The target was a thioesterase domain-containing protein from the Terrabacteria group, possibly a single domain of it.

Target sequence: MYLKRFKDKEIICDYTIFLSKKYSEEYSKSCGYSKRSIDCIHSTELVTLSLKEYLCLEPIPNGSIHVSQEIEIFMPILYETRLLCKVYLDSSKNIRDKRMVMIKTNYFDSNDKLVASSKGTLLVPAS

Starting nanobody binder, numbered sequentially along the chain: EVQLVESGGGVVQPGGSLRLSCVASRITYGIFTMAWYRQTPGNQRDWLATIYSRGETDYADSVKGRFTVSRDNAKNTVYLQMNSLRPEDTALYYCRDKVRDYWGQGTLVTVSS

Structure prediction before any mutation:
Amino acid sequence: MYLKRFKDKEIICDYTIFLSKKYSEEYSKSCGYSKRSIDCIHSTELVTLSLKEYLCLEPIPNGSIHVSQEIEIFMPILYETRLLCKVYLDSSKNIRDKRMVMIKTNYFDSNDKLVASSKGTLLVPAS
Amino acid sequence: EVQLVESGGGVVQPGGSLRLSCVASRITYGIFTMAWYRQTPGNQRDWLATIYSRGETDYADSVKGRFTVSRDNAKNTVYLQMNSLRPEDTALYYCRDKVRDYWGQGTLVTVSS
Repeated sequence: MYLKRFKDKEIICDYTIFLSKKYSEEYSKSCGYSKRSIDCIHSTELVTLSLKEYLCLEPIPNGSIHVSQEIEIFMPILYETRLLCKVYLDSSKNIRDKRMVMIKTNYFDSNDKLVASSKGTLLVPAS
Repeated sequence: EVQLVESGGGVVQPGGSLRLSCVASRITYGIFTMAWYRQTPGNQRDWLATIYSRGETDYADSVKGRFTVSRDNAKNTVYLQMNSLRPEDTALYYCRDKVRDYWGQGTLVTVSS
């Protein structure tokens, strides 16, 4: 059962992401929008990089639905930086034969400063 | 309620080597990103090295090339190999779980003739 071994508010995992300008240019191209002279990462790029790493550690079960994705940026996040991502089980709730899971990720710069937070909501099979 | 216990400190001559260990216990799901710090009396703890959950490492300039951090996930242990020790490396050395925000009690390293 997906993430059942964790209690609400418990840390699931951690990893780093690196915000390269080269990756951002490739990301923008893949998403069909032009990159301007902005030195800060787009919020969707941040979530995409983080989700890629998360899925390597905690694969989402087949038949799951990604209900929503939220992100909050607390300060500009520049390219060519490394962020430490701390991932939490924010909450979980049983709904009939499904389970609603809220996963929160906090993003820290090299000075241990919280620079962003994101929350994904999944509806997963109960077993 | 993670518990971190450092060991391997002691007295060593300048130019010598020591290997510190930090064993984590009372943990679920293994060790996460871990770091080493040191402190001298009357000063703040200085960051020395970080080892991330996937094995990447970062070092402070003052120890780069002399200190090496490593991890053994099967033993829930992080190591600090200290080579070419100098008198200014004399300090109380701490490990820290950067994700759960726990500290060990420290192990004393004295570098003196």

All structures and outcomes here were predicted, and none came from measurement.

The first design combined Y29W, E56F, D58E and R100K, and predicted binding fell far below that of the starting binder, which remained the reference. No reliable pose emerged. In CDR1, Y29 had rested against target R5 and F6 and hydrogen-bonded to the R5 backbone, while E56 in CDR2 had bonded to target T16. Binder D58 and R100 had only grazed the target. The larger rings at 29 and 56 may have fitted poorly, but neither was tested alone.

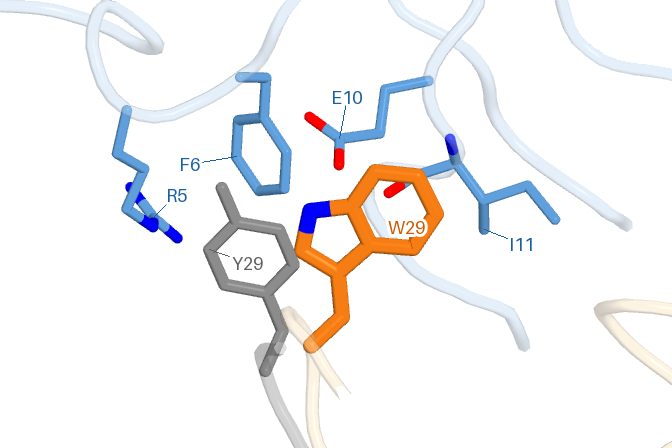
Y29W overlaid on the reference pose near target R5, F6, E10 and I11, with the old side chain gray, the new one orange and target residues blue. In every panel, a dashed line is a polar contact in that particular model; the text counts only contacts that most of the models share.

With Y52T and S53G in CDR2, the design greatly underperformed the reference in the prediction and could not be placed with confidence. The Y52 ring had lain against target T16 and R82, and S53 had hydrogen-bonded to target D14. Threonine covers much less surface and glycine has no hydroxyl, so either loss could have mattered.

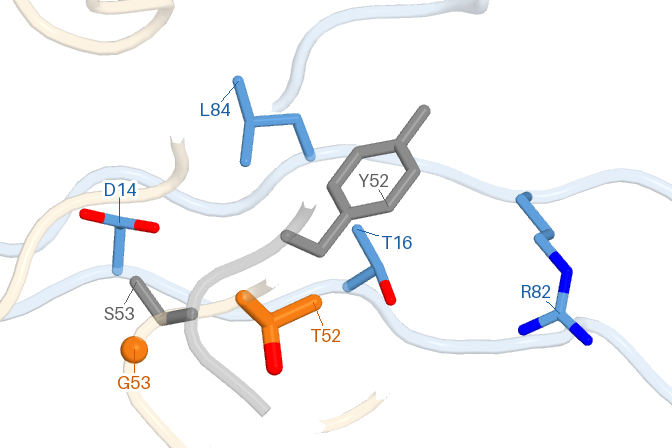
Y52T and S53G with target D14, T16, R82 and L84.

T33Q and R96Y were predicted to make binding much worse, leaving the pose uncertain. T33 in CDR1 had hydrogen-bonded to target D14 through backbone and side chain, and had touched target L84. R96 in CDR3 had formed a salt bridge with target D112. Glutamine places its polar group farther out than threonine, and tyrosine lacks a positive charge, so both aspartates may have lost suitable partners.

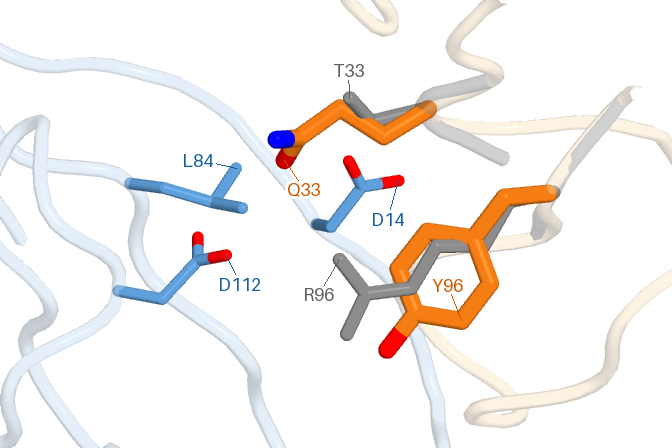
T33Q and R96Y overlaid on the reference pose near target D14, L84 and D112.

Modeling suggested that Y52T together with R54N cost the binder much of its affinity, with no dependable pose. Besides removing the ring from target T16 and R82, the pair replaced an arginine that had reached helix residue E53 of the target, forming a salt bridge and a bond to its backbone. Short, neutral asparagine could not supply that charge pairing.

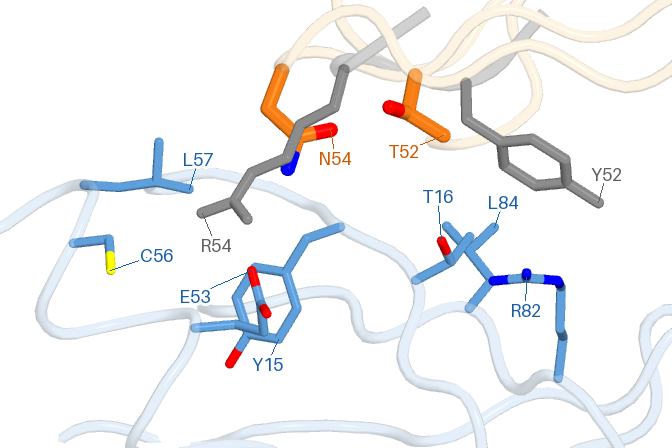
Y52T and R54N with target T16, E53, L57, R82 and L84.

With Y29Q and Y52F, the binder was predicted to hold the target more firmly. Q29 gave up tyrosine's contacts with target R5, stayed against F6 and gained a hydrogen bond to the backbone of I11. F52 kept target T16 and R82 and added L84. A flexible amide plausibly suited the target's loop backbone, and a ring without a hydroxyl its leucine, though the contributions could not be separated. This design became the reference.

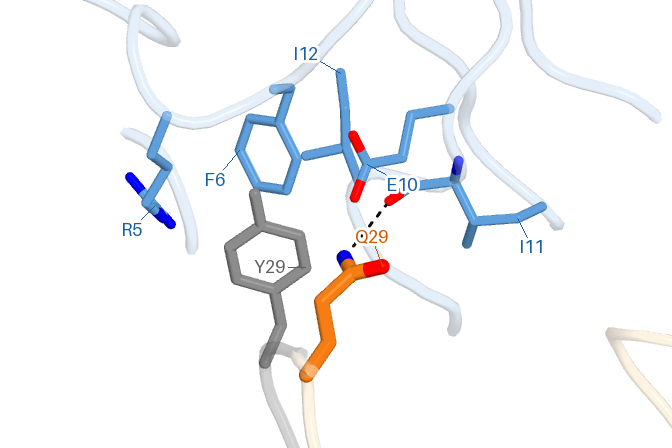
Y29Q with target R5, F6, E10, I11 and I12.

For F32I, T33Y, E56Y and V99W, the computed change in binding was a large decrease, and no trustworthy pose was found. Binder F32 and V99 had both leaned on target I11 and D14, with V99 also reaching K86. E56 by now only brushed target T16. Large aromatics at 33 and 99 may have crowded the area around D14 while displacing threonine's hydrogen bonding.

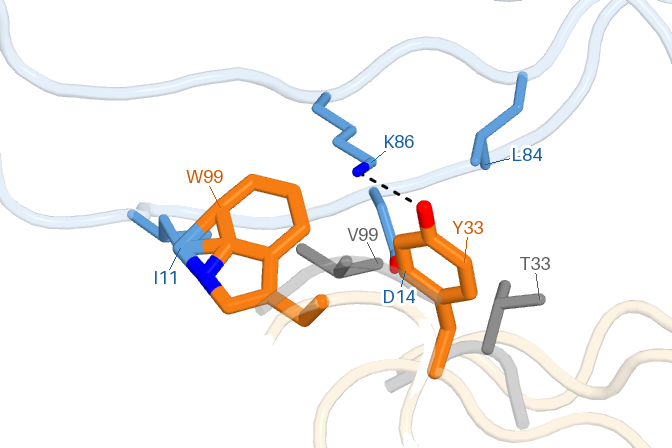
V99W and T33Y with target I11, D14, L84 and K86.

Under Q29Y, F32G, S53T and R54G, modeled binding moved sharply downward and the placement became unreliable. The glycines removed the ring against target I11 and D14 and the charge paired with target E53. Position 29 lost the amide that had bonded to target I11, and position 53 gained a methyl beside target D14. Since tyrosine at 29 had been workable at the start, the other edits seemed likelier causes.

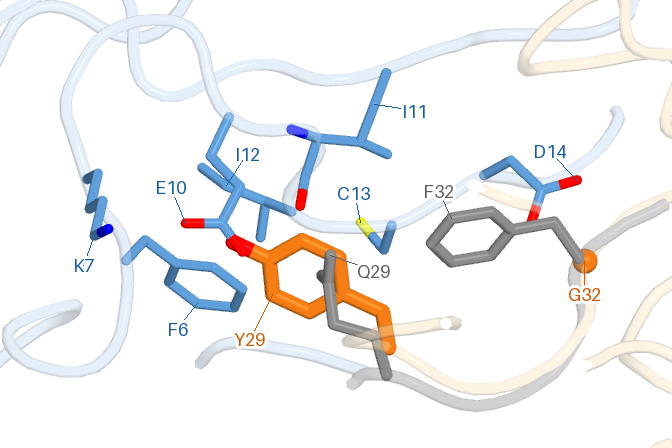
Q29Y and F32G overlaid on the reference pose near target F6, I11, C13 and D14.

The set T28I, T33V, D58M and K98I ranked far behind the reference in predicted binding and gave no clear pose. Each edit made a polar side chain nonpolar. T28 had merely skimmed target E10, but T33 had bonded to target D14, D58 had paired with target R82, and K98 had paired with target D112 while its backbone bonded to K86. Valine resembles threonine in shape but lacks its hydroxyl. These charged target residues were probably left poorly satisfied.

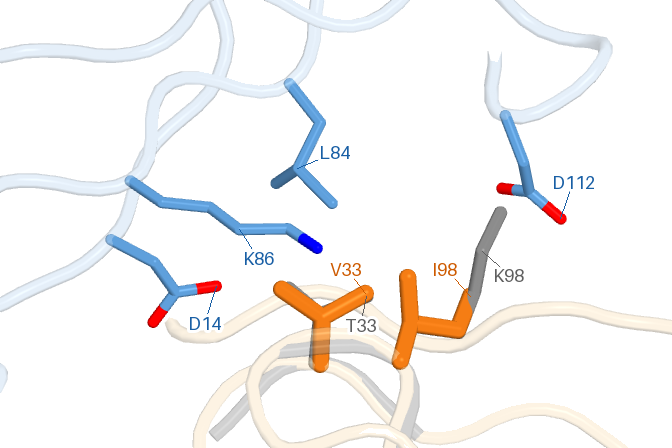
K98I and T33V overlaid on the reference pose near target D14, L84, K86 and D112.

F32G and E56D made the binder much weaker in the prediction, without a convincing pose. Because E56 hardly met target T16 and aspartate kept its charge, suspicion fell mainly on glycine at 32. It would uncover target I11 and might also loosen CDR1 next to T33.

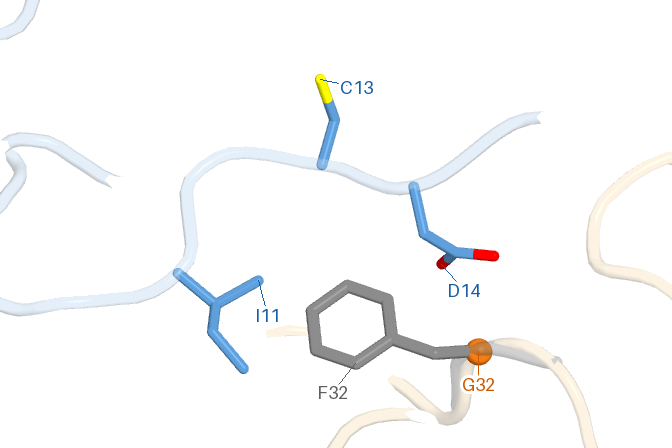
F32G with target I11, C13 and D14.

Upon Q29L and S53R, the binder lost a great deal of predicted affinity, and its position was unresolved. Leucine could not reproduce the glutamine side chain's bond to the backbone of target I11. Arginine might seem a natural partner for target D14, but it may have been too long for a place where serine already reached that aspartate.

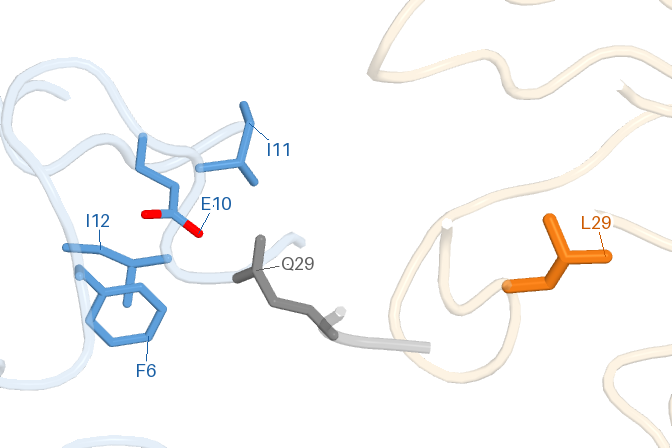
Q29L overlaid on the reference pose near target F6, E10, I11 and I12.

With T33V, F52P, S53T and K98Y, the modeled grip was far less firm, and no pose was credible. The design removed a hydroxyl facing target D14, the aromatic ring over target T16, R82 and L84, and the lysine paired with target D112. Proline also constrains the backbone. Amid so much change, the effect of the mild S53T edit could not be read.

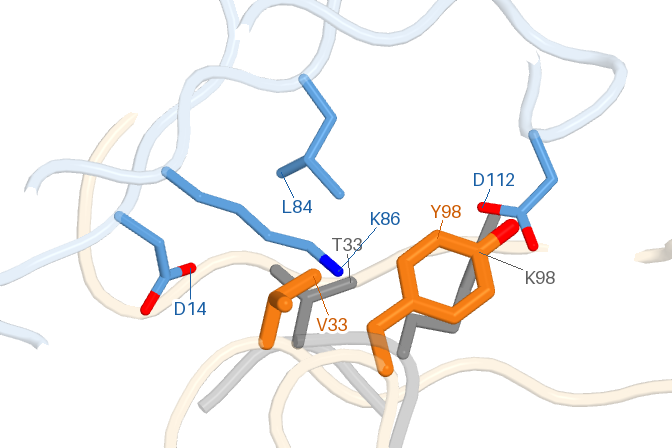
K98Y and T33V with target D14, L84, K86 and D112.

R96H and V99A, both in CDR3, brought a large decrease in computed binding. H96, shorter and mostly neutral, lost the salt bridge to target D112 and found no stable replacement. A99 only grazed target I11, D14 and Y88, whereas valine had sat closely against I11, D14 and K86. Elsewhere, binder Q29 traded its bond to target I11 for one to E10, and binder F32 picked up target C13. Either the lost charge or the lost packing could have explained the drop.

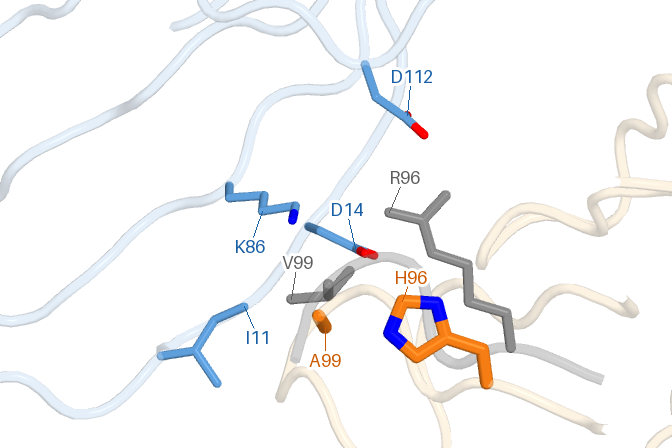
V99A and R96H with target I11, D14, K86 and D112.

After F32G, F52I, S53T and V99A, predicted binding again went steeply down, with no secure pose. Shrinking binder positions 32 and 99 together withdrew cover from target I11 and D14. Isoleucine at 52 kept nonpolar character but lost the flat face against target T16, R82 and L84, and branching at 53 may have disturbed the bond to D14.

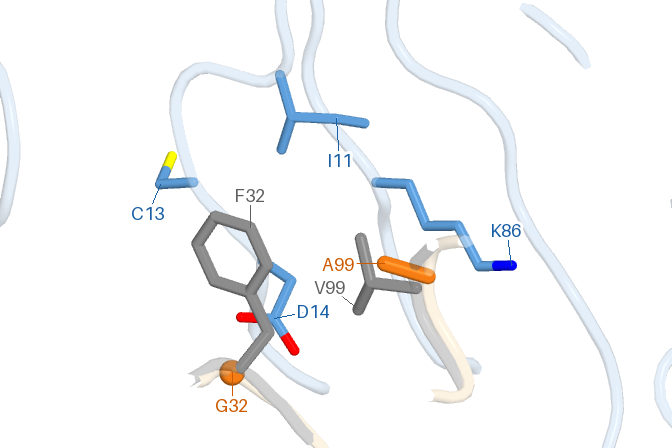
V99A and F32G overlaid on the reference pose near target I11, C13, D14 and K86.

The combination F32L, R54K, D58E and V99A outperformed the reference in predicted binding and replaced it. L32 nestled against target I11 and C13, and K54 preserved the salt bridge to target E53. E58 only brushed target R82, where aspartate had formed a salt bridge, and A99 made light contacts. Binder T28 gained target F6 and a hydrogen bond to E10, and binder R100 settled against target I11, while F52 slipped off target R82.

With gains and losses mixed, the contacts did not single out a cause. Alanine at 99 was tolerable here, however, which pointed to R96H as the likelier problem in their earlier pairing.

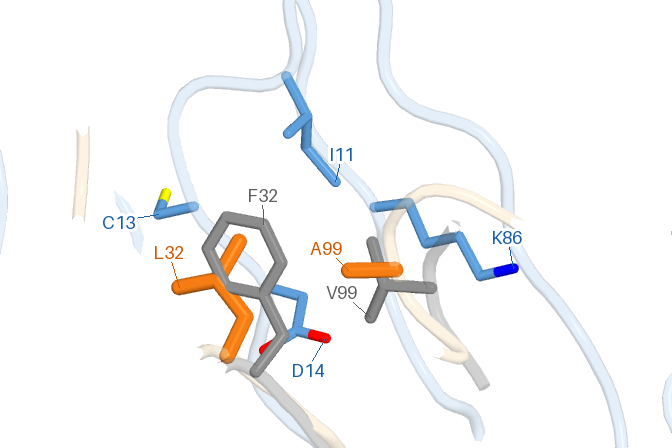
V99A and F32L with target I11, C13, D14 and K86.

F52R and K98V were predicted to make the binder bind far worse, and its pose was undetermined. Arginine replaced a ring lying on target T16 and L84 and may have been repelled by nearby target R82. Valine could still offer a backbone bond to target K86, but it could not pair with D112 as lysine had.

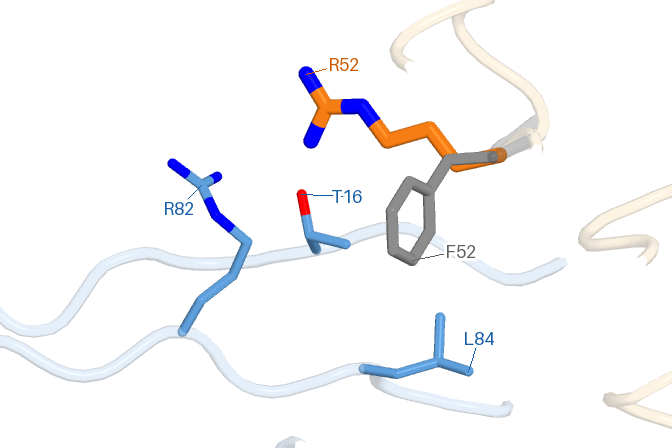
F52R overlaid on the reference pose near target T16, R82 and L84.

Modeling suggested that the binder gained affinity upon T28R and E56S. T28 had touched target R5 and F6 and hydrogen-bonded to E10. R28 formed a salt bridge with E10, bonded to the R5 backbone and lay along K7, despite sharing its charge. Binder Q29 regained target R5, and F52 regained target R82. Position 56 made no lasting contact before or after, so arginine was the more likely source of the gain, although an indirect effect of serine remained possible. Both edits entered the reference.

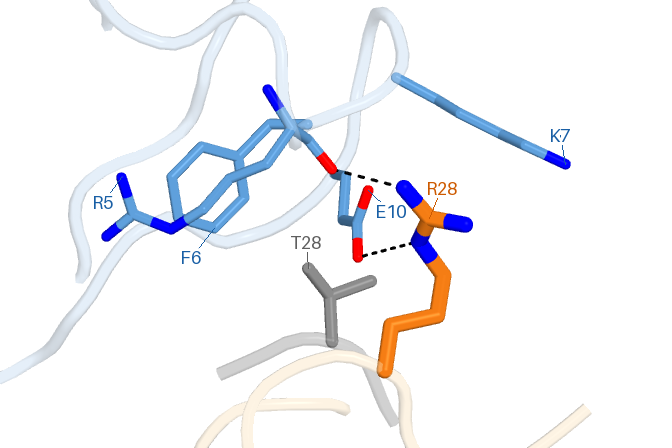
T28R with target R5, F6, K7 and E10.

For T33G and F52L, the predicted change was a large decrease, with no reliable pose. Glycine removed the hydroxyl bonded to target D14, and leucine offered a smaller, nonplanar surface to target T16, R82 and L84. Leucine had been an acceptable substitute for phenylalanine at binder position 32, but the accompanying glycine obscured whether it could serve at 52.

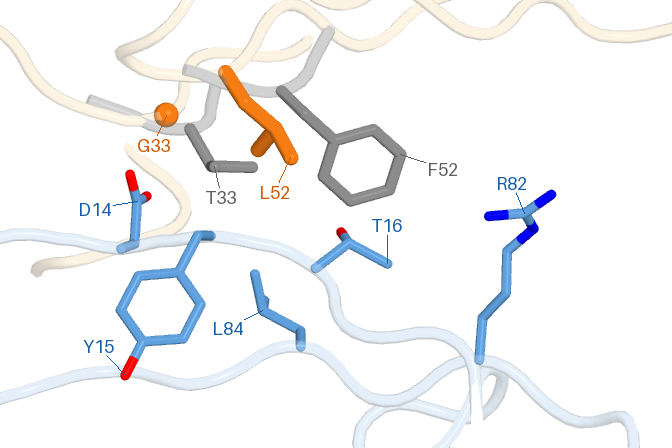
F52L and T33G with target D14, Y15, T16, R82 and L84.

The best design overall carried T28R, Y29Q, F32L, Y52F, R54K, E56S, D58E and V99A. It was predicted to bind far better than the starting nanobody, with a confidently modeled interface in which binder E58 also formed a salt bridge with target R82.

Its sequence: EVQLVESGGGVVQPGGSLRLSCVASRIRQGILTMAWYRQTPGNQRDWLATIFSKGSTEYADSVKGRFTVSRDNAKNTVYLQMNSLRPEDTALYYCRDKARDYWGQGTLVTVSS

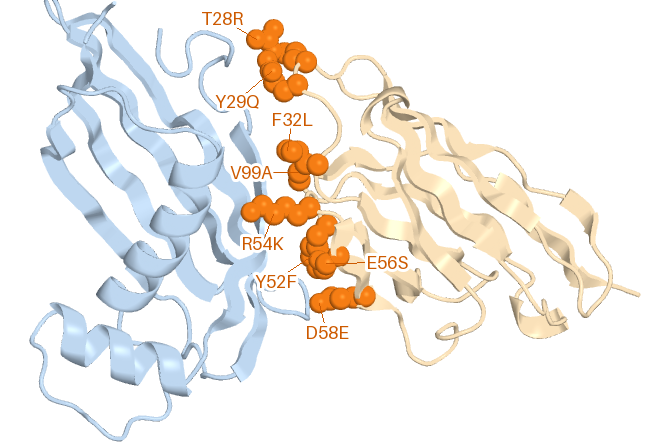
The whole final complex, with the target pale blue, the binder pale orange and side chains that differ from the start as orange spheres.

On the target's strands, the predictions favored small hydroxyl side chains, binder T33 and S53, facing D14, and an aromatic ring at binder 52 over T16, R82 and L84. Around these, they favored complementary charges: binder R96 and K98 for target D112, lysine or arginine at 54 for target E53, and an acid at 58 near target R82. At the target's early loop, they favored binder R28 for E10, Q29 for R5 and F6, and a substantial nonpolar side chain such as L32 for I11 and C13. Small residues sufficed at binder 56 and 99.

Every design that replaced binder T33, S53, R96 or K98, removed the ring at 52 or the charge at 54, put glycine at 32, or placed an aromatic at 56 or 99 fared much worse in the predictions. Those were the changes to avoid, although each had come with other edits and its individual cost remained an inference.